Target, a flavin reductase from a Clostridiales bacterium: MKNVAQSELFVQLEKHLSGKGCFLVTGKDQPNFMTIGWATAGIMWGKPVAMVAVRLSRYTHEKLDACKEFTICIPKDGELTKELAFAGVKSGRAFDKAAELNFRYLPAEKTAVPLLDRCSAAYECRVIYETEMHEAHLDPEIVKRFYREGDYHTLYFGEILACHQF

Starting design, an 85-residue minibinder: GREERVYELAEKLLGPVGRLIRQEQIYIDEDARKLVKELIKELEKFPGIDVKKMKKALEKGKAFDVMVAYFDAIDDFEELIKKEQ

Here is the predicted structure of the unmutated complex.
């Protein structure tokens, strides 16, 4: 596991987010993960920050609200296609996804939230700001496309505490 | 064989399923719809496989429901094939 600057991972992150997704991990004692495609990384408040979006209805939402830490795990190129599809659809409330998909949780360097094995890179993050989306502040075409039935995302902004290349 | 065709279609759907999940889509797109229809047709050839959930989800068109039904049907199919072996 090699520590890297967050800027070294952004192209890899964007490639996977625009592809089949990445894993969002949260929960300290009983971790859970889901597949995400809506995230970004950059600078906010003078700090390296990753932002992830999670719908109110997802089990991960309540876990992340309680935990206030998360990791983003980037699959190896061309790998984990089935695992990404499953983790994006099945709820950790009903399934032990790590056991079902044969993942191991690995200790992280800075966060109590672990990393997933079988990935090529990771971010370790601590939530420093979160906000709910409001319909009135969204472009109407976004509301029409993604929020016809409500279930807005919460935006979680995590200070990036460490980045790893595996 | 007919079993191989089911597995081929299931694998082809992983791309469109991943896209739907990544894009947070409410409704199924036409690429995924076509593949789901094909998969239903192939699954119907096997006695003991119930595609009712999948058909209902496809009629309503909500992407999440379709993908849940997809995984449930594939789980059922895999269990059927194990028993026959």
């Amino acid at each position: 596991m090699k520590n890297v600057a967050q800027s070294e991972l952004f192209v890899q992150l964007e490639k996977h987010l625009s592809g089949k997704g990445c894993f969002l991990v949260t929960g300290k004692d009983q971790p859970n993960f889901m597949t995400i495609g809506w995230a970004t990384a950059g600078i906010m408040w003078g700090k390296p920050v990753a932002m992830v979006a999670v719908r109110l209805s997802r089990y991960t939402h309540e876990k992340l609200d309680a935990c206030k830490e998360f990791t983003i795990c980037i699959p190896k190129d061309g790998e984990l296609t089935k695992e990404l599809a499953f983790a994006g659809v099945k709820s950790g409330r009903a399934f032990d996804k790590a056991a079902e998909l044969n993942f191991r949780y690995l200790p992280a360097e800075k966060t109590a939230v672990p990393l997933l094995d079988r990935c090529s890179a990771a971010y370790e993050c601590r939530v420093i700001y979160e906000t709910e989306m409001h319909e009135a502040h969204l472009d109407p075409e976004i509301v029409k496309r993604f929020y016809r039935e409500g279930d807005y995302h919460t935006l979680y902004f995590g200070e990036i505490l460490a980045c790893h290349q595996f | 064989g007919r079993e191989e065709r089911v597995y081929e279609l299931a694998e082809k759907l992983l791309g469109p399923v991943g896209r739907l999940i990544r894009q947070e889509q409410i409704y199924i797109d036409e690429d995924a719809r076509k593949l789901v229809k094909e998969l239903i047709k192939e699954l119907e050839k096997f006695p003991g496989i119930d595609v009712k959930k999948m058909k209902k989800a496809l009629e309503k068109g909500k992407a999440f429901d379709v993908m849940v039904a997809y995984f449930d049907a594939i789980d059922d199919f895999e269990e059927l094939i194990k028993k026959e072996q």

The target site includes a nonpolar helical patch (A85, F86, V89), exposed backbone around G19, and charged side chains such as R55, R145, R148 and E149. All structures here are modelled, and each change's effect on binding is computed rather than measured. Every candidate is built on and compared with the reference, the best design so far.

## Candidate 1

Binder V68 touches target V89, and binder F71 covers A85, F86, V89 and K90. Do V68->Q and F71->I strengthen binding?

Result: No, predicted binding gets weaker. No reliable pose emerges, but added polarity and a lost ring may suit this nonpolar patch poorly.

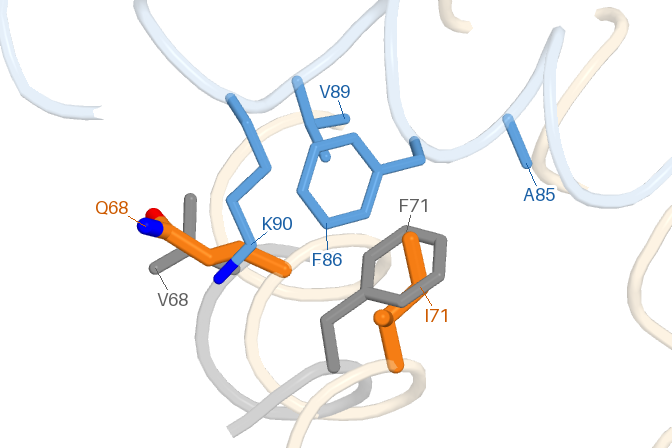
V68->Q and F71->I near target F86 and V89, with old side chains gray, new ones orange and target residues blue. Only one of the repeated predictions is pictured each time, with dashes for its possible hydrogen bonds; a bond that most other predictions lack is treated as absent in the text.

## Candidate 2

Binder Y27, in a loop, rests on target R148, while F71 covers the helical patch. Is Y27->Q with F71->M affinity-enhancing, affinity-reducing or neutral?

Result: Strongly affinity-reducing, as modelled. The pose is uncertain, and losing either aromatic ring could be responsible.

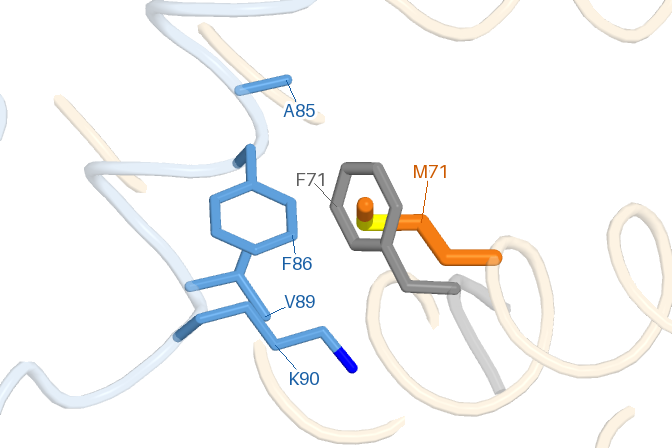
F71->M near target A85, F86, V89 and K90.

## Candidate 3

Binder E24 forms a salt bridge with target R55 and touches W38 and H153; binder F71 lies on the patch. What is the effect of E24->R with F71->M?

Result: Sharply negative for predicted binding. No dependable contacts emerge, though arginine would plausibly repel R55.

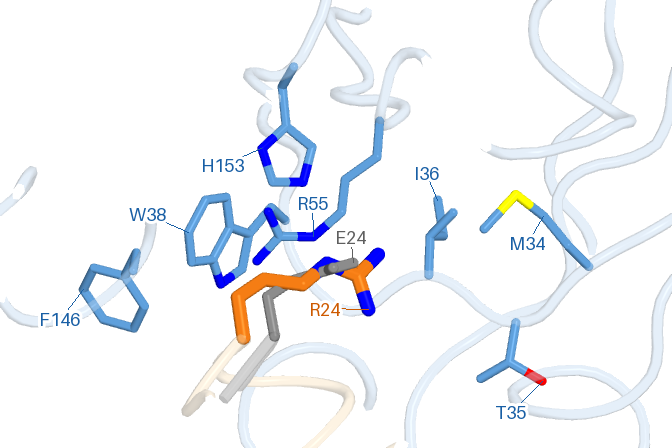
E24->R near target W38, R55 and H153.

## Candidate 4

Binder R22 hydrogen-bonds to the backbone of target S18 and G19, and binder V68 meets V89. Do R22->E and V68->I strengthen binding?

Result: No, computed binding gets far weaker. The geometry is unresolved, but an acid may sit badly beside backbone carbonyl oxygens.

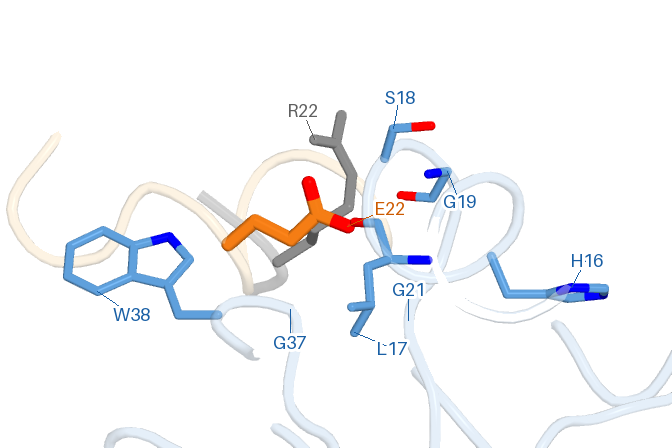
R22->E near target S18, G19 and G37.

## Candidate 5

Binder R22 lies along target L17 to G19, and binder I26 touches F146. How would you classify R22->D with I26->L?

Result: Affinity-reducing, by prediction. A second acid at 22 fits the same explanation, although the pose is unclear and leucine's role is not isolated.

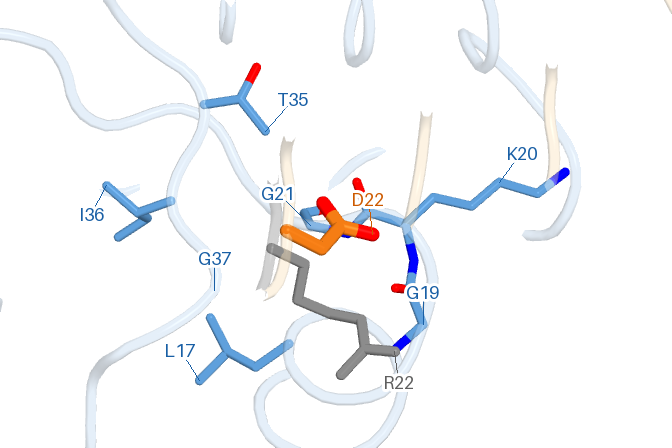
R22->D, overlaid on the reference pose, near target G19 and G37.

## Candidate 6

Binder I26 and F71 contact target F146 and the helical patch, respectively. What is the effect of I26->F with F71->Y?

Result: Strongly negative in the model. With no trustworthy pose, crowding at 26 and a buried hydroxyl at 71 are only possibilities.

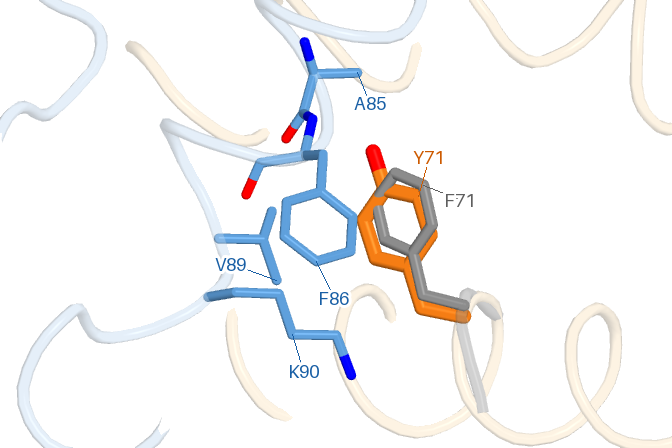
F71->Y, overlaid on the reference pose, near target F86 and V89.

## Candidate 7

Binder I21 nestles among target T35, A85, G88 and V89, while binder K62 pairs with E149. Do I21->F and K62->R strengthen binding?

Result: No, binding is expected to weaken. The binder cannot be placed reliably; phenylalanine may be too large for the space.

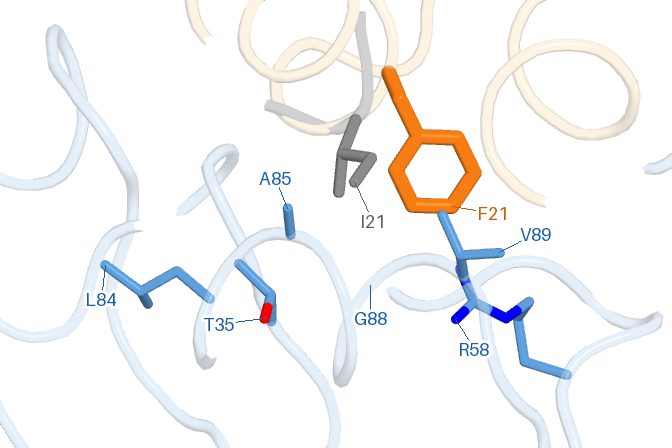
I21->F near target T35, A85, G88 and V89.

## Candidate 8

In the binder's first helix, G15 has no lasting contact, and I21 sits between target T35 and the patch. How would you classify G15->E with I21->V?

Result: Predicted to be affinity-enhancing, so this becomes the reference. E15 grazes target K20 and T81, V21 keeps only V89, and binder Q23 gains a backbone hydrogen bond to W38. A smaller side chain may let the helix settle, or the acid may favor K20.

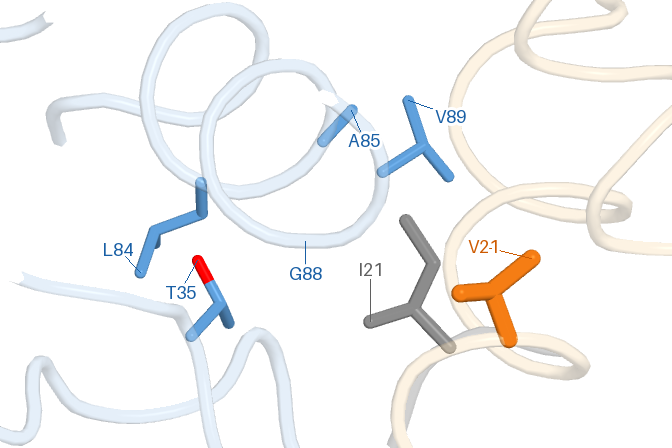
I21->V near target T35, A85 and V89.

## Candidate 9

Binder L14 now touches target T81, K82 and A85, and binder E24 bonds to R55 and H153. What is the effect of L14->M with E24->A?

Result: Heavily negative for computed binding. The pose is unsettled, but alanine cannot form the R55 salt bridge, a likely cost.

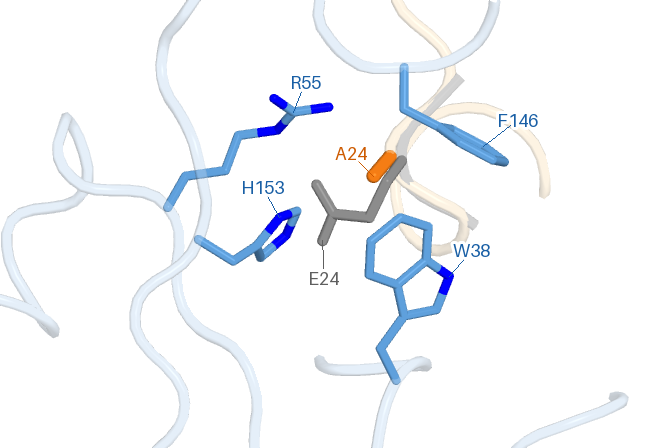
E24->A near target W38, R55, F146 and H153.

## Candidate 10

Binder L14 and F71 both touch target K82 and A85, with F71 also reaching F86 and V89. Do L14->K and F71->H strengthen binding?

Result: No, modelled binding gets much weaker. No clear pose forms; lysine may repel K82, and histidine may be too polar for the patch.

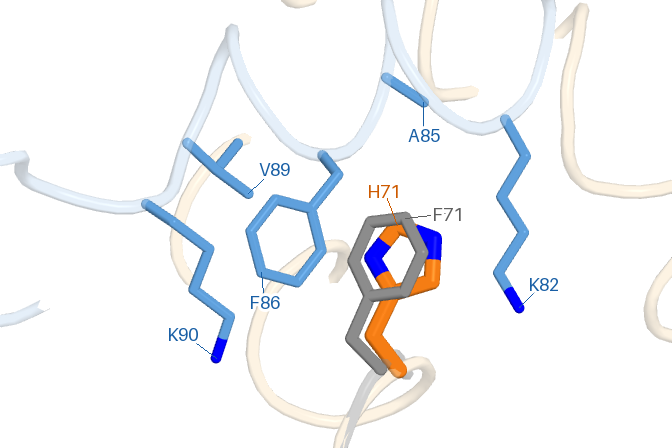
F71->H, overlaid on the reference pose, near target K82, F86 and V89.

## Candidate 11

Binder E24 engages target W38, R55 and H153, while neighboring Q25 only brushes R145 and F146. How would you classify E24->D with Q25->L?

Result: Affinity-reducing, as computed. D24 keeps its bonds to R55 and H153 but loses W38, and L25 lies against R145 and F146. Glutamate's extra length may matter, or leucine may suit R145 poorly.

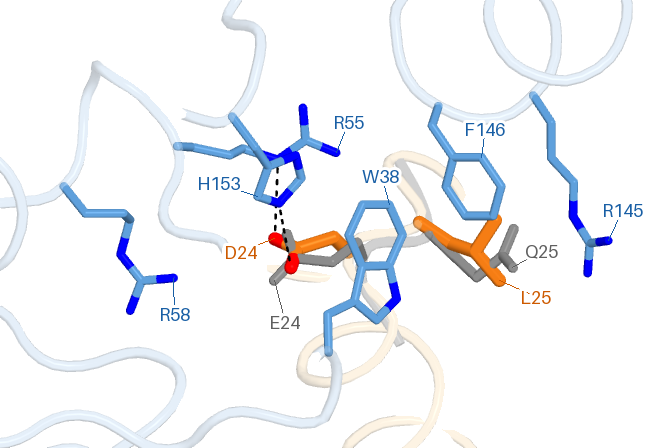
E24->D and Q25->L near target W38, R55, R145 and F146.

## Candidate 12

Binder R22 now hydrogen-bonds to the backbone of target G19, K20 and G37, and binder K62 pairs with E149. What is the effect of R22->A with K62->R?

Result: Strongly positive for predicted binding, and both changes enter the reference. A22 keeps the backbone bond to G37, and R62 keeps the salt bridge. Binder R19, V21 and Q23 gain contacts with target G19, G88 and S18, respectively, while binder L14 loses T81 and E24 loses its backbone bond to R55. Less bulk at 22 may seat the helix closer, though neither change is tested alone.

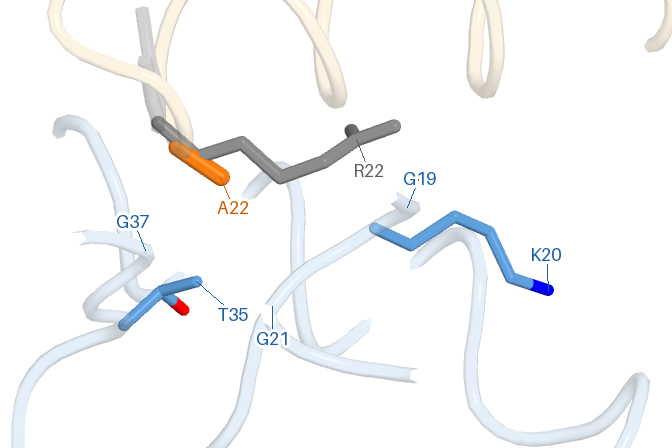
R22->A near target G19, K20 and G37.

## Candidate 13

Binder Q25 now hydrogen-bonds to target R145, while Y27 has no stable partner. Do Q25->E and Y27->D strengthen binding?

Result: Yes, predicted binding strengthens, giving a new reference. E25 forms a salt bridge with target R145 and touches F146, and D27 pairs with R148. Binder E24 regains its backbone bond to R55, and I26 reaches R148. Matching acids to this basic surface probably explains the gain.

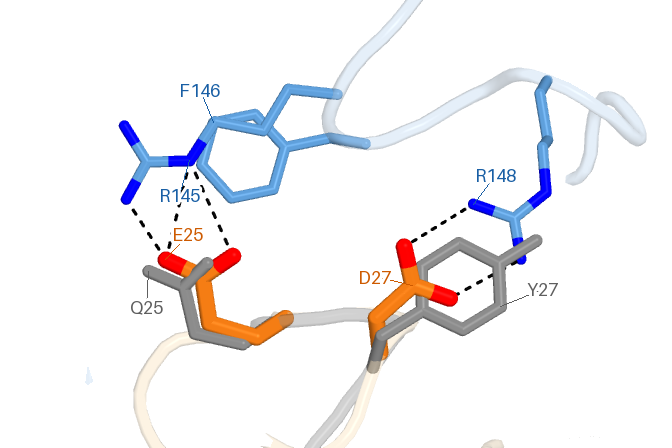
Q25->E and Y27->D near target R145, F146 and R148.

## Candidate 14

Binder Q23 hydrogen-bonds to target G19 and W38, and binder E25 pairs with R145. How would you classify Q23->N with E25->L?

Result: Affinity-reducing in the model. N23 keeps those bonds, whereas L25 touches R145 and F146 without a salt bridge, the likelier cause.

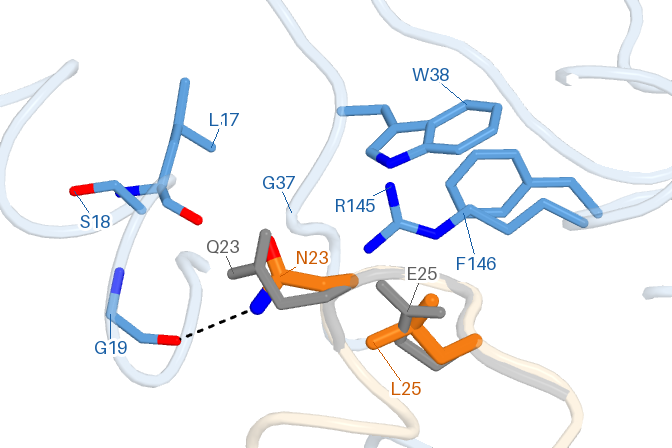
Q23->N and E25->L near target G19, W38 and R145.

## Candidate 15

Binder R19 leans on target G19, while D75, in the binder's fourth helix, makes no persistent contact. What is the effect of R19->T with D75->R?

Result: About neutral, by prediction, so the reference stays. T19 still touches G19 and R75 finds no steady partner, suggesting that neither original side chain is essential.

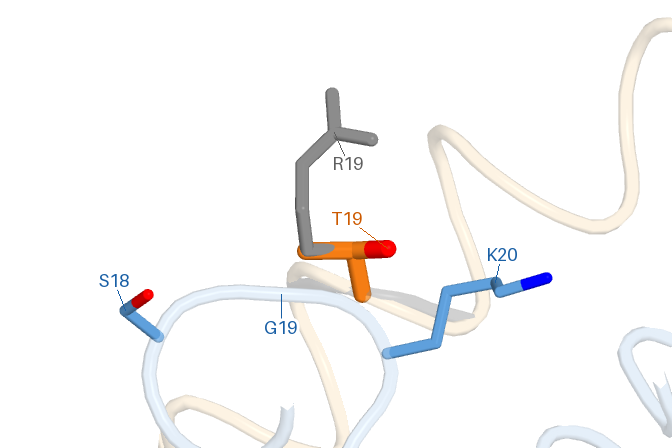
R19->T near target S18, G19 and K20.

## Candidate 16

Binder L14 rests against target K82, and binder E15 against K20. Do L14->Y and E15->D strengthen binding?

Result: No, computed binding gets weaker. Y14 touches T81, K82 and A85, and D15 still meets K20, so the contacts do not explain the loss.

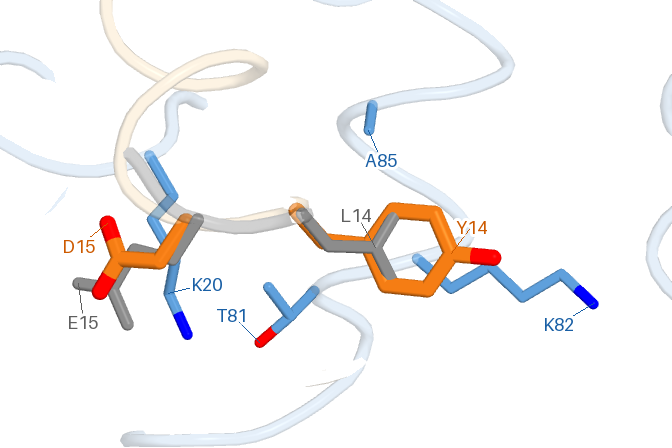
L14->Y and E15->D near target K20, T81, K82 and A85.

## Which design comes out best?

Candidate 13, predicted to bind far better than the start, carries G15->E, I21->V, R22->A, Q25->E, Y27->D and K62->R.

Its sequence: GREERVYELAEKLLEPVGRLVAQEEIDIDEDARKLVKELIKELEKFPGIDVKKMKKALEKGRAFDVMVAYFDAIDDFEELIKKEQ

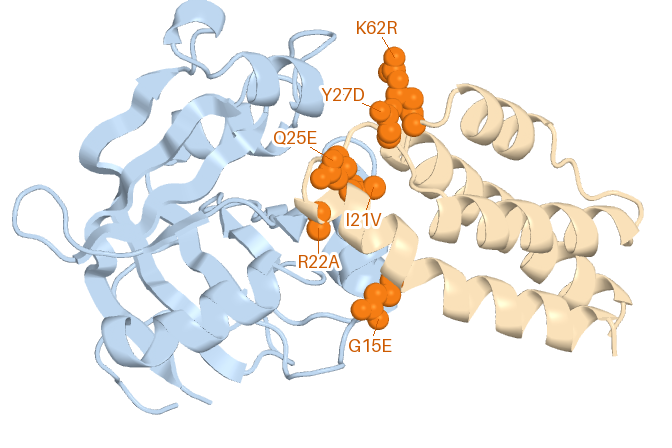
The final complex, with the target pale blue, the binder pale orange and side chains that differ from the start as orange spheres.

## What does this target want from a binder?

The predictions favor an acidic binder loop, with E24, E25 and D27 facing target R55, R145 and R148, and nonpolar I26 against F146. In the first helix, they favor small residues at 21 and 22, with backbone hydrogen bonds from A22 to target G37 and from Q23 to W38. Binder L14 and E15 meet target K82 and K20. Nonpolar F64, M67, V68 and F71 on the binder surround target V89, flanked by salt bridges from R62 to target E149 and from D72 to K90.

Because the changes come in pairs, each position's preference is an inference. The predictions disfavor designs with an aromatic ring at 21, an acid at 22 or leucine at 25, along with every tested replacement of L14, E24, I26, V68 or F71.